Interviewer: The binder covers a largely helical surface, with an adjoining loop, on an ArnR1-like winged helix-turn-helix domain-containing protein from Thermoproteus.

The target sequence is: MEEVDADSVLGLLKILVNYGGRANIGELARTWHLTLDELYHVLNTAENLGAVKIEKNTILITRRGLDILRMKFGDLHHLVKLKADELT

The starting 90-residue minibinder is: MDVFSELLAKDAKKNPGYKELGELLEETKTLAVKKRIKEEGPLSPSKIKGIRLLVAAHFLDIYNKYKDEPGGIKEMIKQAKELVEVLKAN

Folding the sequences together gives this model.
Amino acid sequence: MEEVDADSVLGLLKILVNYGGRANIGELARTWHLTLDELYHVLNTAENLGAVKIEKNTILITRRGLDILRMKFGDLHHLVKLKADELT
Amino acid sequence: MDVFSELLAKDAKKNPGYKELGELLEETKTLAVKKRIKEEGPLSPSKIKGIRLLVAAHFLDIYNKYKDEPGGIKEMIKQAKELVEVLKAN
């Protein structure tokens, strides 16, 4: 049984912010050299925390995901502008 | 090697500072793992990969913040070196 730790989730959220708050799952796995199995374990954890939403093949960071990053890394407003209706 | 390390290697042809940034990235990954081992003992492969991913994400933030500024690579290297020194001290 593989464990998913906080560092992997935080790293994923940070990467998503750098991509504008969303990413294609397959492209993310290829770009960051993750197997799909590894990536889905991290994504499922992030989704259970409410930090991301998964819609088809797209990962979207949520307001809670941004809040988690802000608590750990301070204000990120200069990195990403998200559409408000995509968060609600 | 992740795609960010590959990007830095490509950019090093235009500015040798990006080679130095890539070397600092790899050094920071190593130090972050060593520090965690000192704190928690032996780490699973999955845990190590997570730490390395988080470090790479940190360096991506630094890169994107300064990549379009005149002299930005010098500030990237300064911030990367400060992180290395913090990790060595702790």
């Amino acid at each position: 049984m593989e464990e998913v730790d906080a560092d992997s989730v935080l790293g994923l959220l940070k990467i998503l912010v750098n991509y504008g708050g969303r990413a294609n799952i397959g492209e993310l796995a290829r770009t960051w050299h993750l197997t799909l199995d590894e990536l889905y374990h991290v994504l499922n954890t992030a989704e259970n925390l409410g930090a991301v939403k998964i819609e088809k093949n797209t990962i979207l960071i949520t307001r809670r995901g941004l809040d988690i990053l802000r608590m750990k890394f301070g204000d990120l407003h200069h990195l990403v502008k998200l559409k408000a209706d995509e968060l609600t | 090697m992740d795609v960010f390390s590959e990007l830095l290697a490509k950019d090093a042809k235009k500015n040798p500072g990006y080679k130095e940034l890539g070397e600092l990235l790899e050094e920071t990954k190593t130090l972050a793992v060593k520090k965690r081992i000192k704190e928690e003992g032996p780490l699973s492969p999955s845990k190590i990969k997570g730490i390395r991913l988080l470090v790479a994400a940190h360096f991506l933030d630094i890169y994107n913040k300064y990549k379009d500024e005149p002299g930005g690579i010098k500030e990237m290297i300064k911030q990367a070196k400060e992180l290395v020194e913090v990790l060595k001290a702790n």

How do they meet?

Designer: The binder's third helix lies across target D7, G11, K14, I15 and N18, while its N-terminus meets target T31, W32 and H33. Every structure here, and every rise, fall or lack of change in binding, is computed rather than measured.

Interviewer: Binder S46, in helix 3, only grazes target D5. What does S46→R do?

Designer: Computed binding goes up, making this variant the incumbent, the best design so far and the basis for further replacements. R46 rests against target H41, probably because arginine spans a gap that serine cannot.

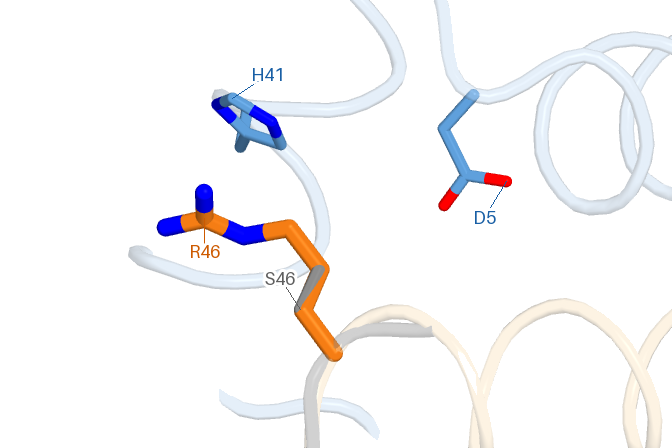
S46→R near target D5 and H41, with the old side chain in gray, the new one in orange and target residues in blue. Throughout, dashed lines are the polar contacts of just the one model drawn; a bond that most other predictions lack is treated as absent in the text.

Interviewer: In helix 3, L54 touches target D7, L10 and L79, while D61 forms a salt bridge with target K14 and a hydrogen bond with N18. What about L54→N + D61→F?

Designer: The calculation favors the pair, and both carry forward. N54 sits against target D7 and G11 and hydrogen-bonds to K14, as binder H58 now does too. F61 meets target V17 and F73. Nonpolar contact and new hydrogen bonds may outweigh the lost salt bridge, though neither replacement can be credited alone.

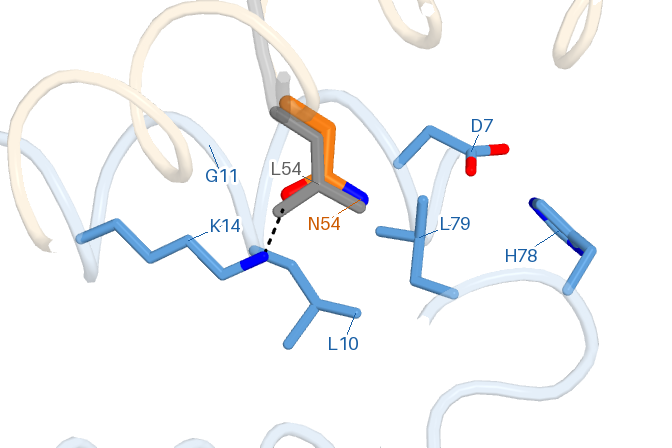
L54→N with target D7, L10, G11, K14 and L79.

Interviewer: A57, also in helix 3, lies against target G11 and K14, and F61 against target V17 and F73. How does A57→E + F61→N fare?

Designer: Computed binding drops sharply, and no reliable arrangement of the complex emerges. Glutamate may not fit against target G11, and losing the aromatic ring could also matter.

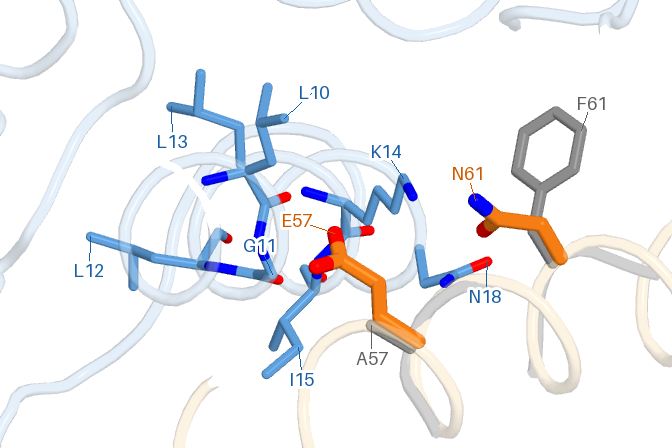
A57→E + F61→N laid onto the earlier pose, near target G11, K14, I15 and N18.

Interviewer: R46 now touches target H41 and forms a salt bridge with D37, while binder A56 brushes target W32. And R46→S + A56→S?

Designer: The calculation disfavors it. S56 contacts target W32, but S46 only skims target E2. Losing arginine's reach is the likely cost, given the earlier comparison at 46.

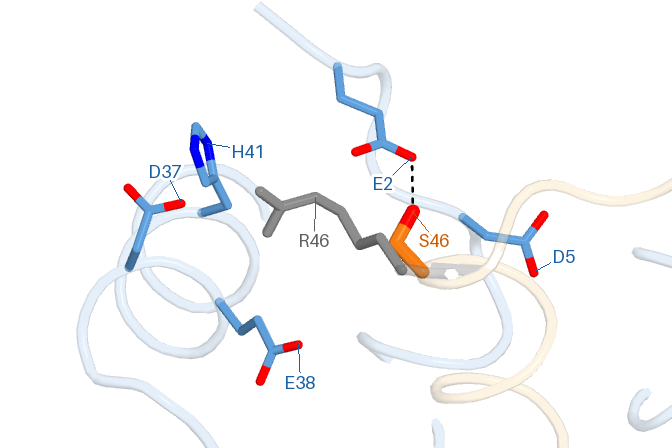
R46→S with target E2, D5, D37, E38 and H41.

Interviewer: R36 in helix 2 pairs with target D7, and binder L87 in helix 4 touches target L79. What follows from R36→E + L87→M?

Designer: Computed binding goes down. The binder shifts, and neither new residue keeps a stable contact. Replacing the positive partner of target D7 with a negative one plausibly hurts, although methionine may contribute.

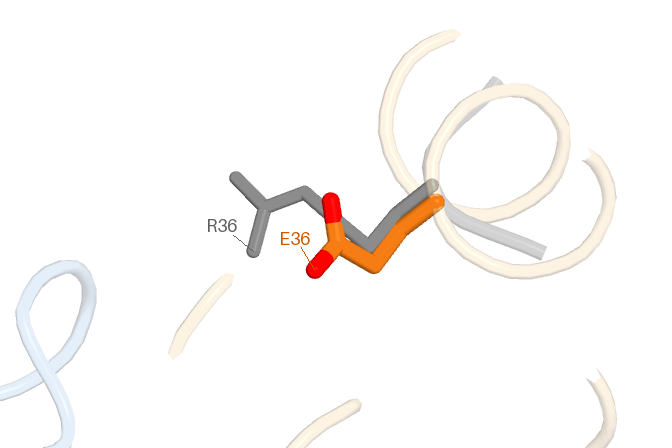
R36→E with the old binder laid onto the new pose and no target residue close enough to draw.

Interviewer: Take R46→Y alone, where arginine meets target D37 and H41.

Designer: That lowers computed binding. Tyrosine makes only glancing contact with target S8 and E38. Hydrogen bonds appear elsewhere, but apparently do not make up for losing a flexible, positive side chain beside this acidic patch.

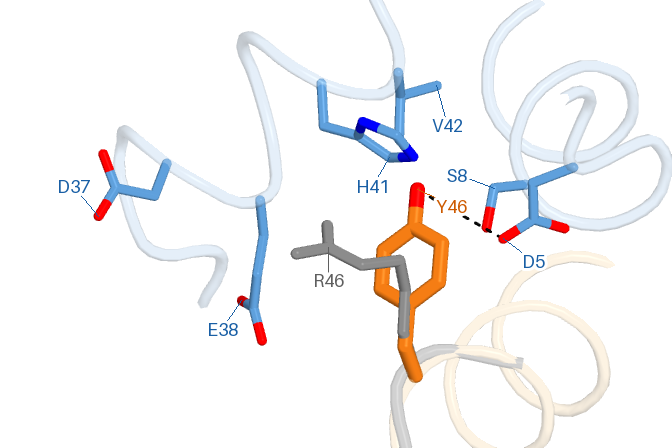
R46→Y with target S8, D37, E38 and H41.

Interviewer: A57 touches target G11 and K14. Its neighbor H58 hydrogen-bonds to target K14 and contacts F73 and L76. What of A57→F + H58→I?

Designer: It is strongly disfavored by the calculation, with no trustworthy pose to inspect. A ring at 57 could crowd the target helix, and isoleucine cannot supply histidine's side-chain hydrogen bond.

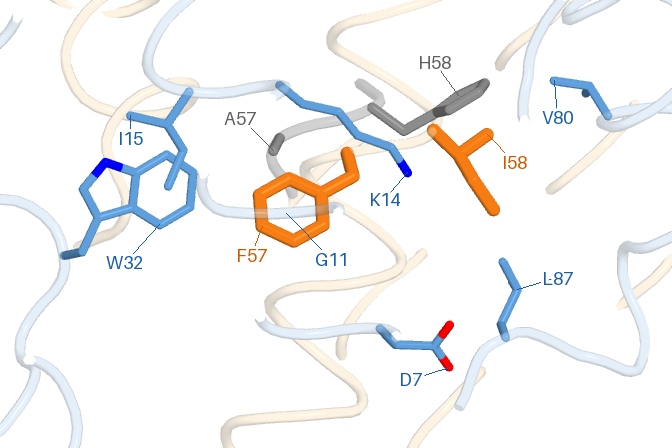
A57→F + H58→I with target G11, K14, I15 and W32.

Interviewer: K49, in helix 3, bonds to the backbone of target H33 and pairs with E38. With A57 still against target G11 and K14, what does K49→R + A57→Q give?

Designer: A large fall in computed binding, and the binder's placement becomes uncertain. Arginine preserves the charge at 49, so the larger residue at 57 is the likelier cause, though the pair cannot settle that.

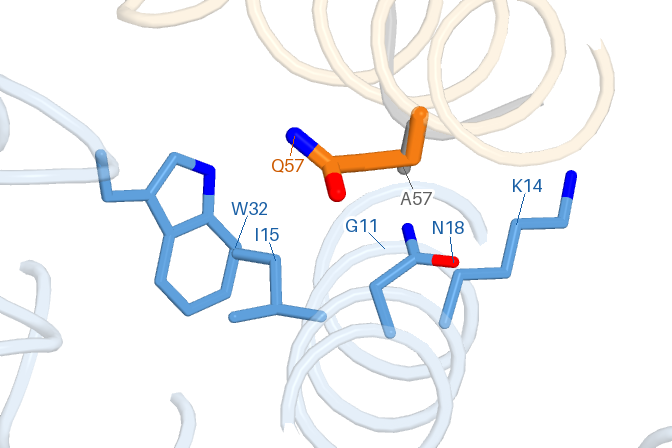
A57→Q with target G11, K14, I15, N18 and W32.

Interviewer: A57→H + K65→Y changes that same alanine and a helix 3 lysine with no lasting target contact. What happens?

Designer: Computed binding falls steeply, again without a dependable pose. Histidine may be too bulky opposite target G11, but its effect is not separated from tyrosine's.

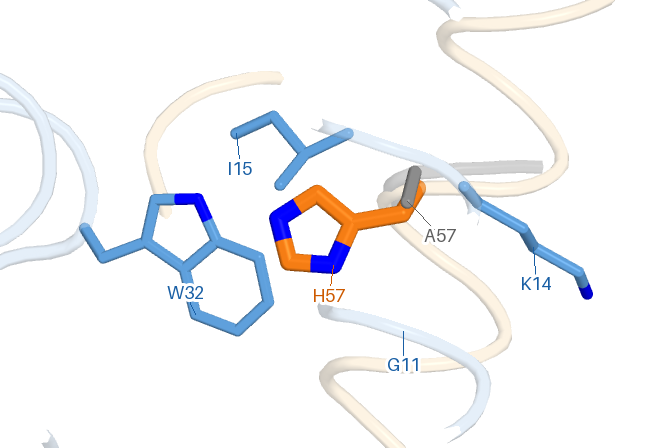
A57→H with target G11, K14, I15 and W32.

Interviewer: In helix 1, V3 touches target T31 and W32, while F4 has no consistent target partner. How about V3→A + F4→M?

Designer: Computed binding rises, and this becomes the incumbent. The binder shifts: A3 keeps those contacts and adds a backbone-to-backbone hydrogen bond with target T31, M4 reaches target W32, and H58 leaves target F73. A smaller residue at 3 may let the backbones approach while methionine adapts to the tryptophan.

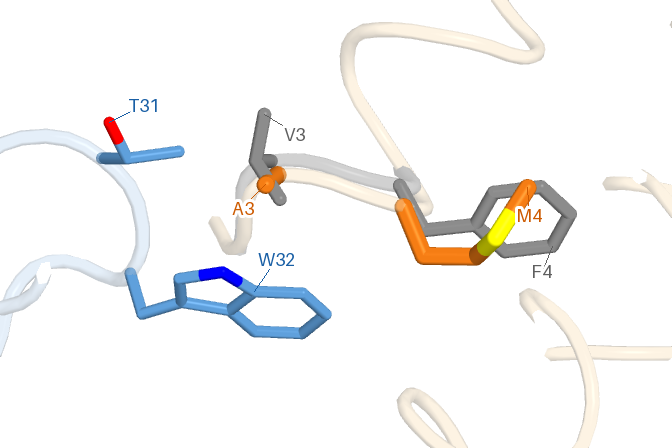
V3→A + F4→M with target T31 and W32.

Interviewer: A57 now nestles against target G11, K14 and I15. What does A57→L do by itself?

Designer: The calculation heavily disfavors it and cannot place the binder with confidence. This isolates position 57. Glycine has no side chain, so target G11 probably lets the helices approach too closely for anything much larger than alanine, consistent with the glutamate, phenylalanine, glutamine and histidine variants.

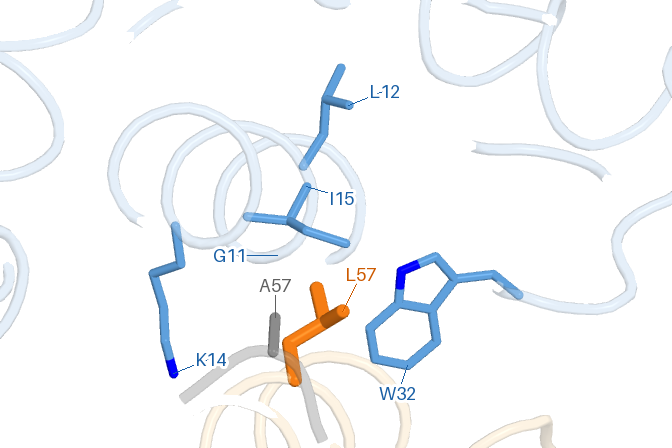
A57→L with target G11, L12, K14, I15 and W32.

Interviewer: L60 in helix 3 leans on target N18 and W32, while Q79 in helix 4 has no regular contact. And L60→T + Q79→N?

Designer: Computed binding declines. T60 hydrogen-bonds to target N18 and still touches W32, but the binder moves, losing the bonds from A3 and K49 to the target backbone and M4's contact with target W32. Leucine's larger nonpolar surface may seat the helix better.

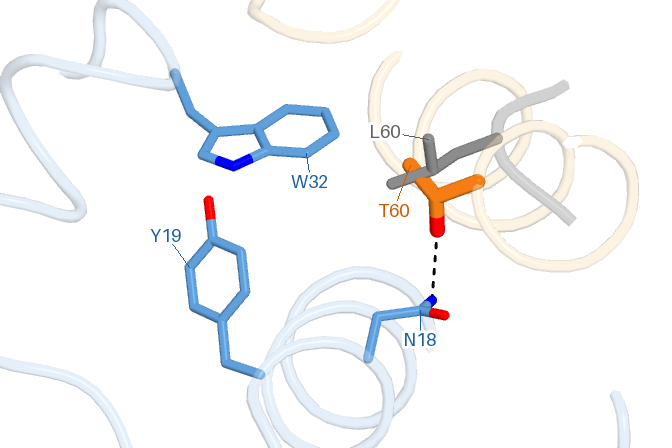
L60→T with target N18, Y19 and W32.

Interviewer: A3 touches target W32 and bonds to T31, and binder R46 now hydrogen-bonds to target H41. What comes of A3→W + R46→N?

Designer: Computed binding goes far down. In a shifted pose, W3 touches target T31 without the backbone bond, and N46 hardly reaches target E2. Binder M4 loses target W32, and binder E6 and K49 lose hydrogen bonds to target H33. Bulk at 3 and shorter reach at 46 could both contribute.

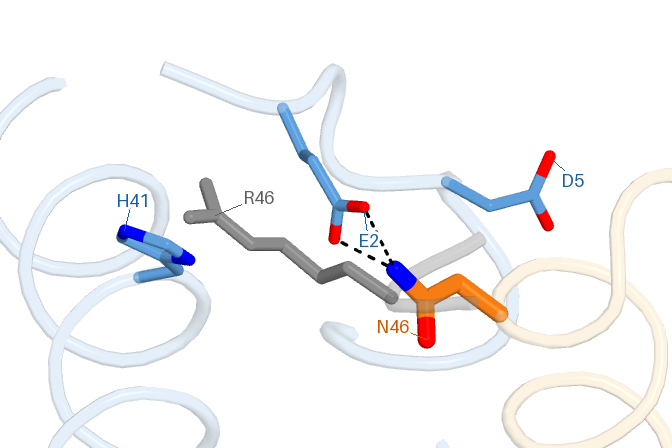
R46→N with target E2, D5 and H41.

Interviewer: Neither Q79 nor V86, in helix 4, holds a target contact. What about Q79→I + V86→S?

Designer: Computed binding is essentially unchanged, so the incumbent stays. I79 meets target V80 and S86 bonds to the backbone of target A84, while M4 leaves target W32. These gains and losses may cancel.

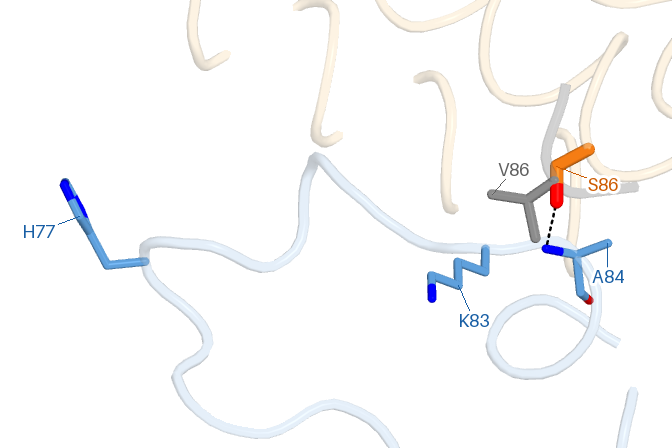
V86→S with target H77, K83 and A84.

Interviewer: In helix 3, G50 lightly brushes target D7 and S8, and L53 rests on target I15 and W32. How does G50→S + L53→F compare?

Designer: Computed binding stays about level, and neither is kept. S50 hydrogen-bonds to target D5 and S8, and F53 spreads over target S8, G11, L12, I15, W32 and L34. However, A3's backbone bond and M4's contact disappear, perhaps offsetting the broader coverage.

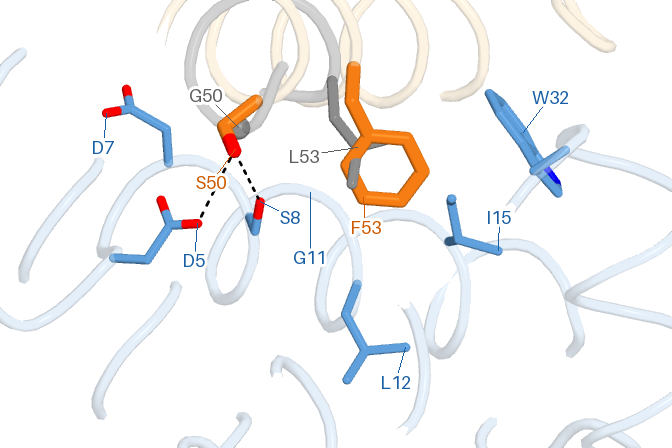
G50→S + L53→F with target D5, S8, G11, L12, I15 and W32.

Interviewer: M4 touches target W32, and K49 engages target E38 and the H33 backbone. What is the effect of M4→I + K49→Y?

Designer: This variant is disfavored by the calculation. The pose changes, I4 scarcely meets target W32, and Y49 lies against target L34 without lysine's salt bridge or hydrogen bond. Either site could explain the decline.

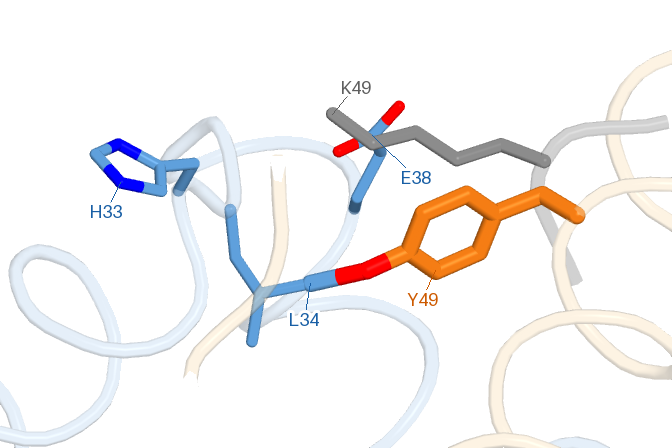
K49→Y with target H33, L34 and E38.

Interviewer: N54 sits against target D7 and G11 and hydrogen-bonds to K14. What does N54→K do?

Designer: It sends computed binding sharply down. K54 forms a salt bridge with target D7 and touches L10, but the bond to K14 is gone. The binder shifts, separating A57 from target I15 and loosening its N-terminal contacts. Lysine's length, or its charge near target K14, may disturb the fit.

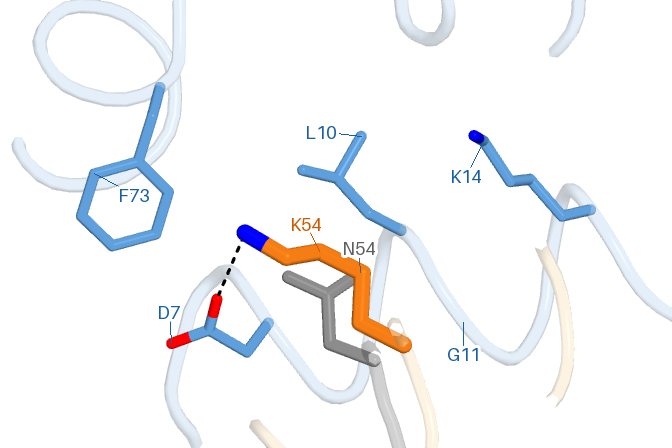
N54→K with target D7, L10, G11, K14 and F73.

Interviewer: Which design ranks highest overall?

Designer: The one carrying V3→A + F4→M + S46→R + L54→N + D61→F. Its computed binding is far above the start's, and its interface is confidently predicted.

Its sequence is: MDAMSELLAKDAKKNPGYKELGELLEETKTLAVKKRIKEEGPLSPRKIKGIRLNVAAHFLFIYNKYKDEPGGIKEMIKQAKELVEVLKAN

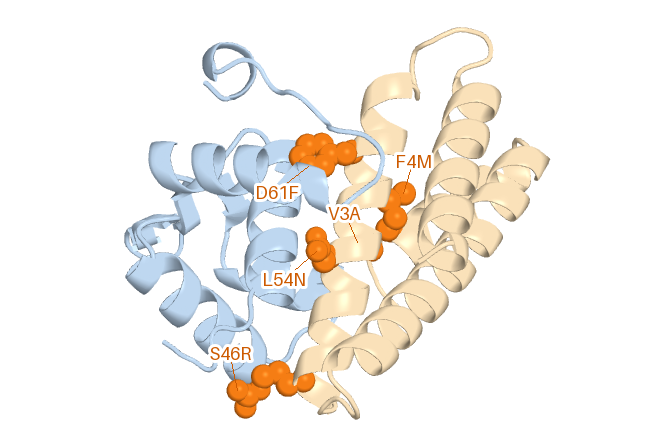
The whole final complex, with the target pale blue, the binder pale orange and side chains that differ from the start as orange spheres.

Interviewer: What does this target want from a binder?

Designer: The predictions favor a closely seated helix with a small residue, alanine, at 57 opposite target G11. Around it, they favor nonpolar L53 and L60 against target W32, and the combination of neutral, polar N54 bonding to target K14 with aromatic F61 beside target V17.

At the edges, they prefer long, positive side chains: R36 by target D7, R46 by target H41 and K49 by target E38. Small A3 together with flexible M4 suits target T31 and W32.

They argue against enlarging 57, putting lysine at 54 or removing those positive charges. Extra contacts bring no predicted advantage here when they come at the expense of the N-terminal ones.